Designing a minibinder for a Rhodobacterales DUF1499 domain-containing protein

Target, the DUF1499 domain-containing protein: MIAGLGAGLAAAGVVAYVRLAPVDPARWHRPPPQQVHGDAGTVQGAVRDFAGVSLEQMDRIARAWPRTRPIAGSPGEGLVTYESRSAWIGFPDYTTLQAVPGGVRAHARQRFGRSDLGVNQARLDAWAAQLAGDR

Starting binder, 84 residues long: MSKELKDILLILDGNFEEVPLTNPSDEVLMFLAVVKKAPDSPESREKIREMKEVIEDYESGEIPSEFAAMMKLYPLIFELAELQ

A model of the two together, with the target as the first chain:
Amino acid sequence: MIAGLGAGLAAAGVVAYVRLAPVDPARWHRPPPQQVHGDAGTVQGAVRDFAGVSLEQMDRIARAWPRTRPIAGSPGEGLVTYESRSAWIGFPDYTTLQAVPGGVRAHARQRFGRSDLGVNQARLDAWAAQLAGDR
Amino acid sequence: MSKELKDILLILDGNFEEVPLTNPSDEVLMFLAVVKKAPDSPESREKIREMKEVIEDYESGEIPSEFAAMMKLYPLIFELAELQ
């Protein structure tokens, strides 16, 4: 009984921290990496190029996406960063869109934890599907 | 039952094409990504069965809320992802 209560309080504390932790937009509002420089190796989350679309088109999709809001930048500035939160726990992920020659480059990654279990790649794939339908 | 939990159940049943991609939650995307990649193994099938049981327990009232059900589903989906 006491052990179960302690585990429940710890879980509630983690959830509260995830939901309430303030964001520093400057930490996340950075151009998507073209390459992770060499040796340190892996890009957290997903990076994807979207050919033949404008940042304004992508901004429309991002702003309409569930629980997603811009936190920095604008299409006119060529760089926009959004926060997306999961429906139940409220895990924040950040997506940065950059206008590049020929389209848009995106970097989507989670704020907390070591693995997003493929969520950010799946979100960018879903945005790609909407671009195909939303022309 | 919410649209999100219904979509998760479709995914757990292998009905990936029935899950709309227009406005999915991150949880639906997570289940989709992990379950589609799961190996066809007894361990993966058992983990999927355990997750369906959580949803059944919510539907029967044994688990009192969808939030509680989701909290039970989270460790199971991480365990399934580790079987890959």
């Amino acid at each position: 009984m006491i052990a179960g209560l302690g585990a429940g309080l710890a879980a509630a504390g983690v959830v509260a921290y995830v939901r309430l932790a303030p964001v520093d937009p400057a930490r996340w509002h950075r151009p998507p990496p073209q390459q992770v420089h060499g040796d340190a190796g892996t890009v957290q989350g997903a990076v994807r190029d979207f050919a033949g679309v404008s940042l304004e088109q992508m901004d429309r999709i991002a702003r309409a996406w569930p629980r997603t809001r811009p936190i920095a930048g604008s299409p006119g500035e060529g760089l926009v960063t959004y926060e997306s939160r999961s429906a139940w726990i409220g895990f924040p992920d950040y997506t940065t869109l950059q206008a590049v020659p020929g389209g848009v480059r995106a970097h989507a990654r989670q704020r907390f934890g070591r693995s997003d279990l493929g969520v950010n790649q799946a979100r960018l794939d879903a945005w790609a599907a909407q671009l195909a339908g939303d022309r | 039952m919410s649209k999100e939990l219904k979509d998760i159940l479709l995914i757990l049943d292998g009905n990936f094409e029935e899950v709309p991609l227009t406005n999915p939650s991150d949880e639906v995307l997570m289940f989709l990504a992990v379950v589609k990649k799961a190996p066809d193994s007894p361990e993966s099938r058992e983990k999927i069965r355990e997750m369906k049981e959580v949803i059944e327990d919510y539907e029967s009232g044994e688990i009192p809320s969808e939030f509680a059900a989701m909290m039970k589903l989270y460790p199971l989906i991480f365990e399934l992802a580790e079987l890959q």

The site on the target includes a hydrophobic stretch at W88, I89 and F91, a patch running from L117 to R123, and a loop carrying W65, P66 and R67. The binder meets it mainly with helices 2 and 4 and the loop leading into helix 2. All structures and binding outcomes here are computed predictions, with no affinity measurements behind them. Each round makes substitutions in the running best, which is initially the starting binder.

1. What does G14E, in a binder loop, do to binding? It is predicted to be severely damaging and is dropped. G14 has no stable contact with the target, yet with glutamate there the binder can no longer be placed reliably. Contacts do not explain this. Glycine allows backbone angles that other residues resist, so the loop may need it to fold.

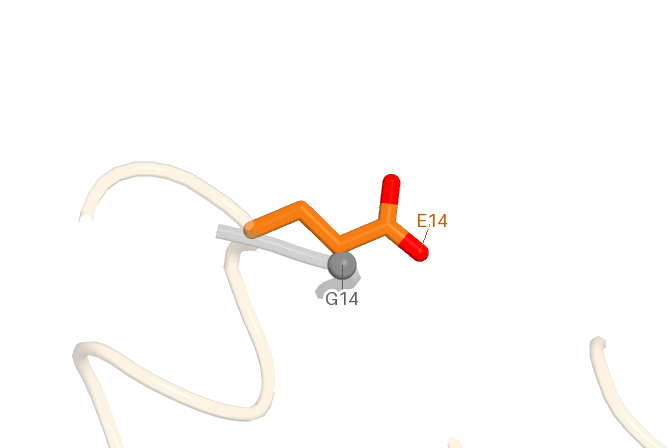
G14E, with no target residue near enough to draw; close-ups show the old side chain in gray, the new one in orange and target residues in blue. Each close-up shows one of several predicted models, with close polar atoms joined by dashes; the text goes by what most predictions agree on, which may be fewer bonds.

2. How does I77M in helix 4 fare? The variant is predicted to bind far worse and is set aside. I77 only grazes target L117, and the methionine version has no dependable binding position. So faint a contact hardly accounts for the loss; isoleucine may instead support the binder's own packing.

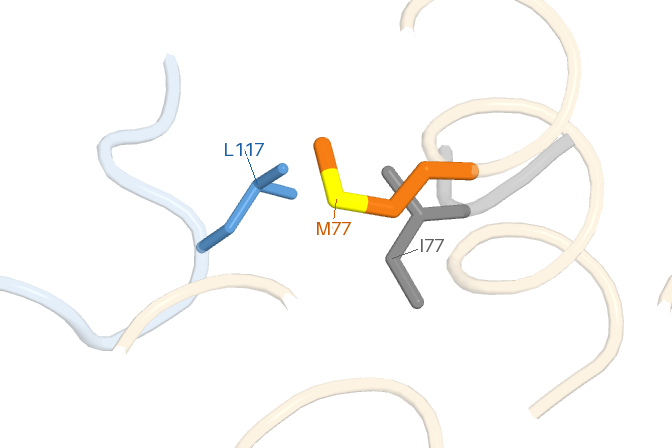
I77M, shown with target L117.

3. What follows from N23F+Y74M, in the loop before helix 2 and in helix 4? The pair is predicted to be damaging and is not kept. Binder N23 rests against target P66, and phenylalanine extends that contact to A64 and W65. Binder Y74 lies against target I89 and F91, whereas methionine retains only I89. Binder T22 also loses its backbone hydrogen bond to target Q130. The broader loop contact does not yield a better design, though neither substitution can be blamed individually.

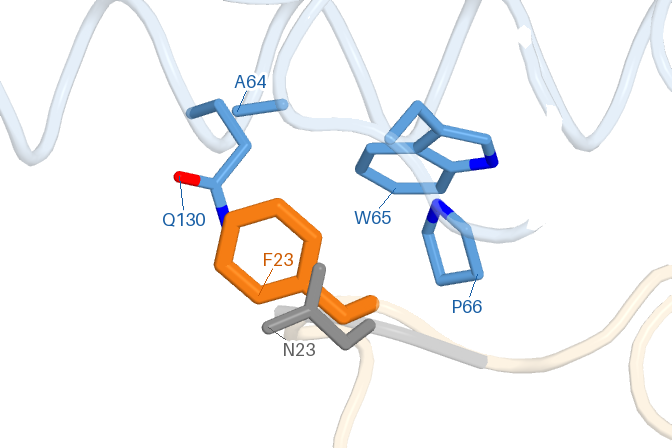
N23F, shown with target A64, W65, P66 and Q130.

4. What is the effect of E66Q in helix 4? Predicted binding is worse, so glutamate stays. E66 leans on target W88, while the similarly sized but neutral glutamine only brushes it. Binder F67 also loses contact with target V15, which suggests a small shift in how the helix sits.

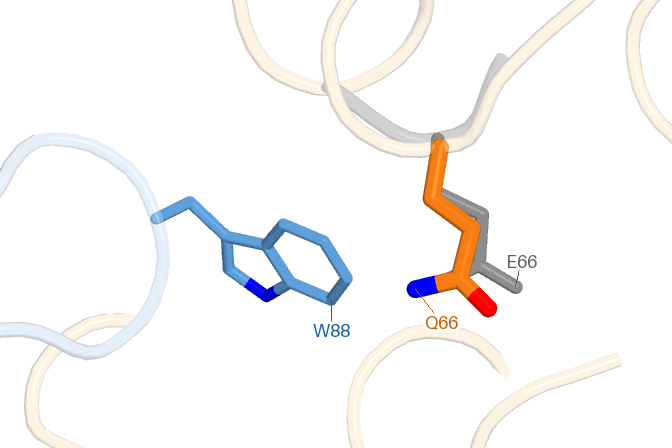
E66Q, shown with target W88.

5. Leucine and isoleucine are isomers, so how does L29I in helix 2 compare? It is predicted to be highly damaging and is rejected. L29 nestles against target A122 and R123, but with isoleucine no credible bound arrangement emerges. Isoleucine branches closer to the backbone, which may spoil the fit or strain the helix.

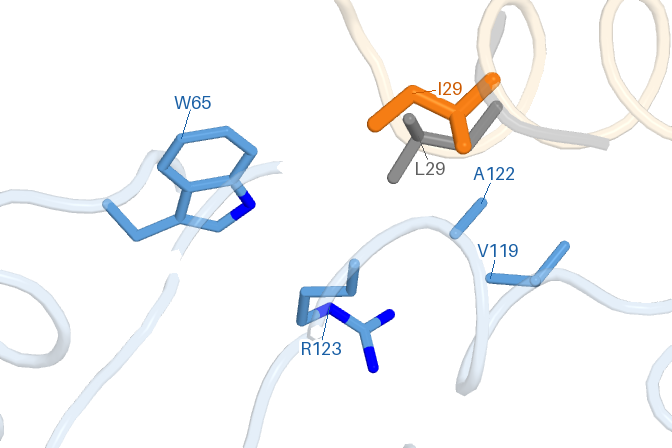
L29I, shown with target W65, V119, A122 and R123.

6. What happens with E27H+M30V, both in helix 2? This design is predicted to bind much worse and goes no further. Binder E27 lies along target S86, A87 and W88, hydrogen bonding to S86 and to the backbone of the other two. Binder M30 covers target L117 and V119. After the change, the complex cannot be modelled with confidence. Histidine lacks the carboxylate and valine lacks methionine's reach, so either or both could be responsible.

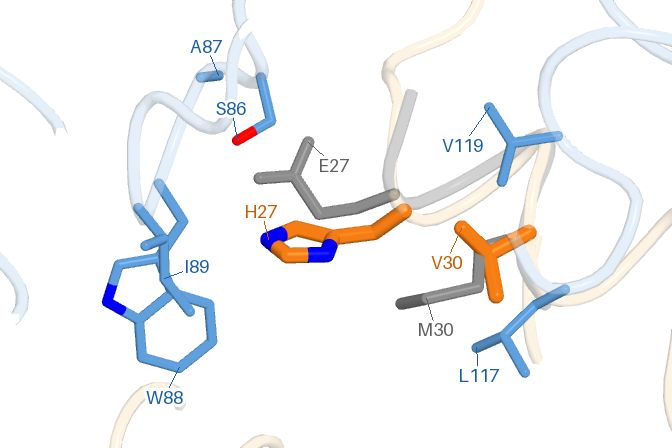
E27H+M30V, shown with target S86, A87, W88, I89, L117 and V119.

7. And E27L on its own? It is predicted to be strongly damaging, leaving the running best unchanged. The binder again has no reliable placement. Leucine's side chain cannot form the hydrogen bonds that glutamate makes at target S86, A87 and W88, suggesting that this spot calls for a polar group despite the nearby aromatic ring.

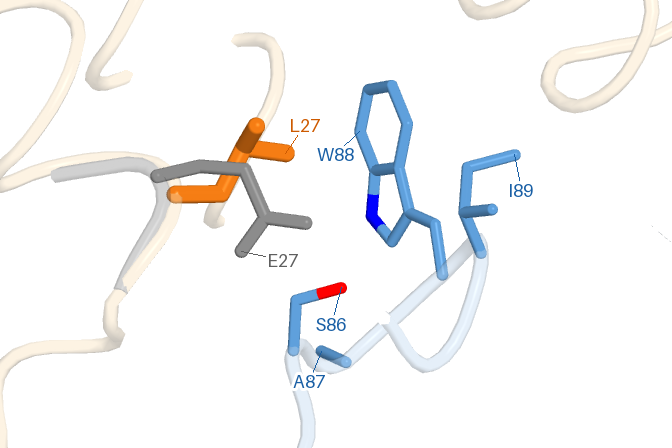
E27L, shown with target S86, A87, W88 and I89.

8. How does S25P+E27D, at the start of helix 2, turn out? The combination is predicted to bind worse and is discarded. Binder S25 skims target R67 and A87, and proline similarly skims P66 and R67. Aspartate at binder position 27, shorter than glutamate, keeps the hydrogen bond to the target A87 backbone and the W88 contact, but loses the bonds to S86 and the W88 backbone. Binder I8 gains contact with target W88, while binder Y74 parts from target F91. The cost cannot be assigned to either substitution alone.

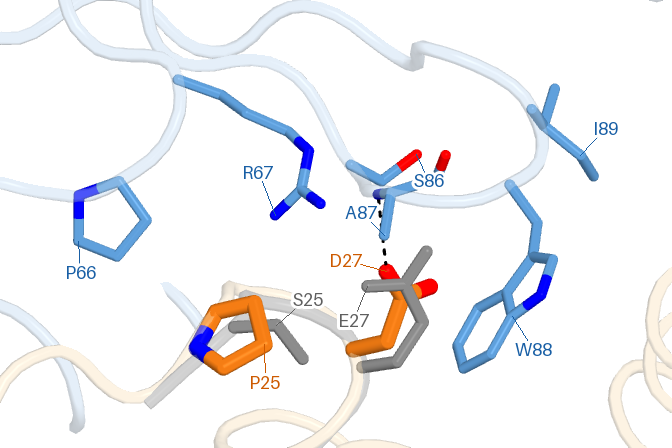
S25P+E27D, shown with target P66, R67, S86, A87, W88 and I89.

9. What does A33E in helix 2 bring? Its predicted effect is damaging, and alanine remains. A33 fits against target G118, where the absence of a side chain lets the helix approach closely. Glutamate contacts target A122 instead, probably because it is too large and polar for the original space.

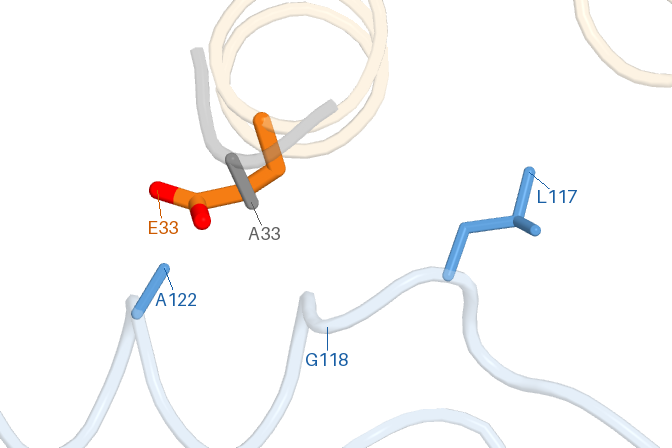
A33E, shown with target L117, G118 and A122.

10. What comes of reversing a charge in helix 2 with D26R? The substitution is predicted to be advantageous and joins the running best. D26 touches target S86 and V119 and forms a salt bridge with R123, but sits near the negative D93. Arginine keeps the S86 and V119 contacts, reaches F91, forms a salt bridge with D93 and hydrogen bonds to Q110, all on the target. These gains appear to outweigh its proximity to the positive target R123 and the loss of contact between binder Y74 and target F91.

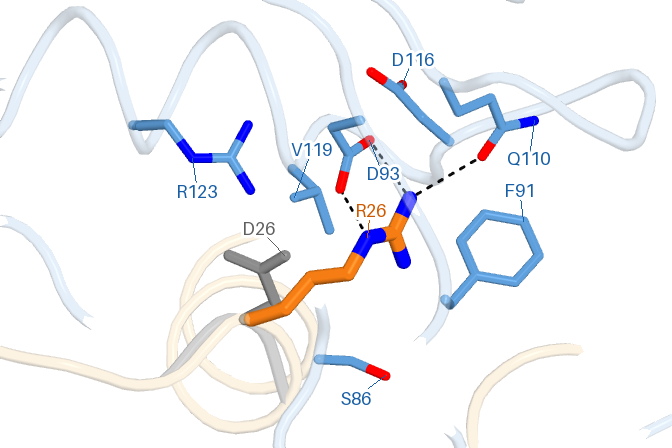
D26R, shown with target S86, F91, D93, Q110, D116, V119 and R123.

11. With R26 in place, how does P24V in the loop before helix 2 perform? It is predicted to bind better and is carried forward. Proline and valine both rest against target W65, and binder T22 loses its backbone hydrogen bond to target Q130, so the contacts offer no clear reason. Releasing proline's backbone constraint may let the loop settle more comfortably.

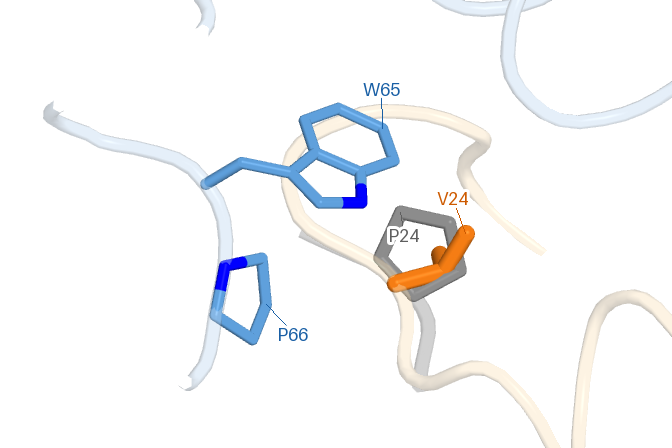
P24V, shown with target W65 and P66.

12. What is the result of A81I in helix 4? Binding is predicted to be far worse, so the substitution is dropped. A81 makes only glancing contact with target L117, and the isoleucine variant yields no trustworthy complex. There may be too little room for a bulky, branched side chain.

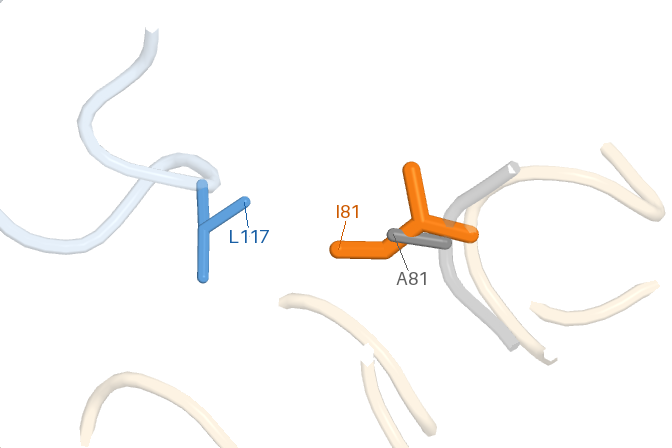
A81I, shown with target L117.

13. How does N23G+E27D, in the loop and helix 2, compare with the running best? The pair is predicted to be advantageous, and both substitutions are kept. Binder position 23 goes from resting on target P66 to lightly touching W65 and P66. Position 27 retains contact with target W88 but gives up S86, A87 and its hydrogen bonds to the A87 and W88 backbone. Binder V24 no longer packs against target W65, while binder T22 gains hydrogen bonds to target Q130 and the R135 backbone. A more flexible loop might allow these bonds, but neither substitution is tested alone. E27D also appears in round 8, with a different partner and background, so its own contribution remains unclear.

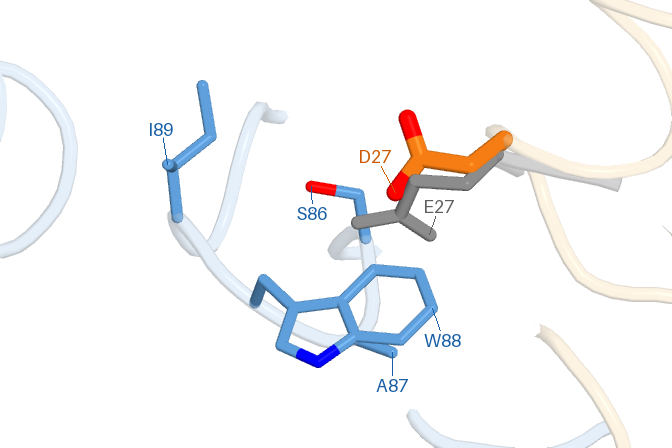
E27D, shown with target S86, A87, W88 and I89.

14. What does E66G do in helix 4? It is predicted to be tolerated, with about the same binding, and is not adopted. Glycine retains just a trace of glutamate's contact with target W88, and binder E4 and D27 also lose touch with that ring. The glutamate therefore seems dispensable here. Lost charge or W88 contact alone cannot readily explain round 4, although the background has since changed.

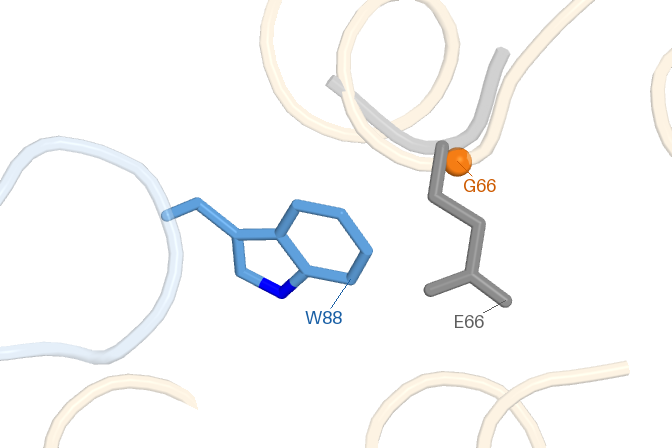
E66G, shown with target W88.

15. How does L21F in the loop before helix 2 fare? The variant is predicted to bind worse, and leucine stays. L21 lies loosely near target W65, A126, A129 and R135. Phenylalanine makes firmer contact with A129, but binder T22 loses its hydrogen bonds to target Q130 and R135 and now merely rests against Q130. The larger ring may displace the loop.

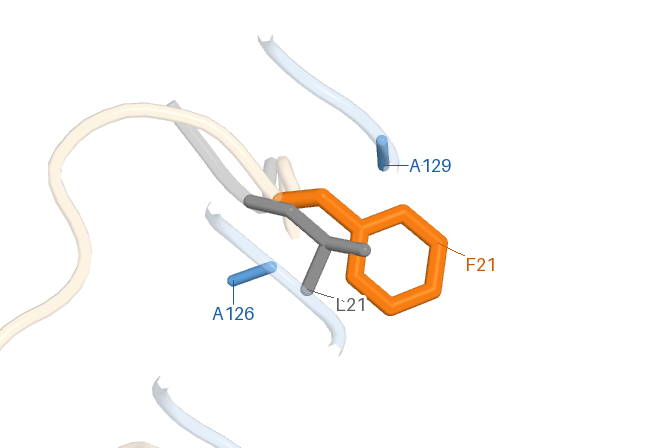
L21F, shown with target A126 and A129.

16. What is the effect of E4P in helix 1? It is predicted to be tolerated, with no clear gain, so the running best stands. In that design E4 forms a salt bridge with target R67 and touches W88; proline keeps only the W88 contact. Binder L5 gains contact with that ring, while binder T22 loses its bond to the target R135 backbone. The salt bridge appears optional, and proline is often accommodated near the start of a helix.

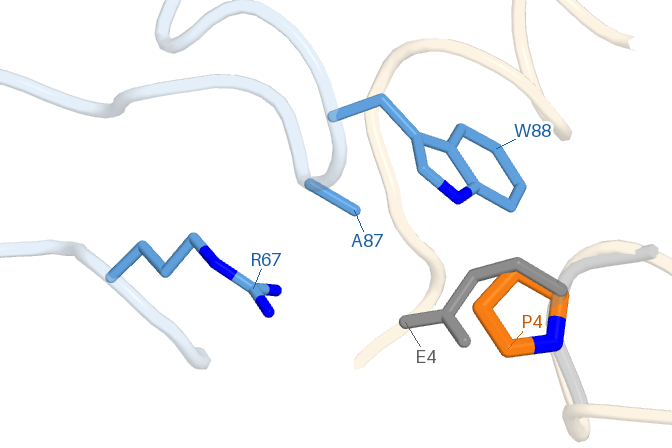
E4P, shown with target R67, A87 and W88.

17. What happens with F78K in helix 4? It is predicted to be damaging and is not kept. F78 presses against target L117, which lysine scarcely reaches. Binder D27 gains a hydrogen bond to the target A87 backbone, but three other binder residues lose interactions: T22 with target Q130, F67 with target I89 and A81 with target L117. A charged side chain is probably a poor cover for this hydrophobic patch.

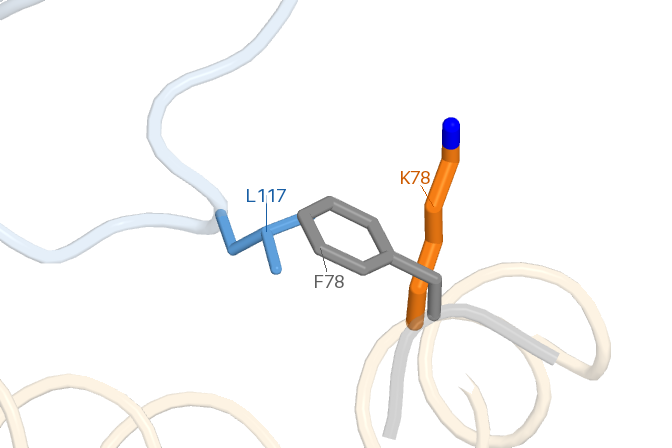
F78K, shown with target L117.

The best design overall is the one from round 13, carrying N23G+P24V+D26R+E27D. It is predicted to bind far better than the starting binder, with a confidently modelled interface.

Final binder: MSKELKDILLILDGNFEEVPLTGVSRDVLMFLAVVKKAPDSPESREKIREMKEVIEDYESGEIPSEFAAMMKLYPLIFELAELQ

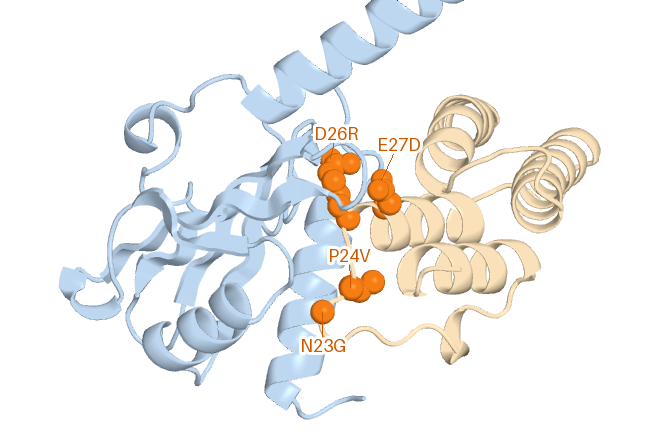
The final complex, with the target in pale blue, the binder in pale orange and side chains that differ from the start as orange spheres.

For this target, the predictions favor hydrophobic cover over two areas. Binder L29, M30, V34 and F78 meet the patch formed by target L117, V119, A122 and R123, with the small A33 and A81 fitting against target G118 and L117. Binder I8, F67, M70, M71 and Y74 cover target W88 and I89, though most of these are not varied individually.

Among polar contacts, the predictions favor arginine at binder position 26, reaching target D93 and Q110, and an acidic residue at position 27 beside target W88. The preferred loop has G23 and V24, with the V24 backbone hydrogen bonding to target W65 and binder T22 bonding to target Q130 and R135. Binder E4 and E66 each accept at least one replacement.

The predictions argue against added bulk at binder positions 21, 33 and 81, isoleucine at 29, leucine at 27, glutamine at 66 and lysine at 78. They also favor keeping binder G14 and I77, which matter despite having little or no contact with the target.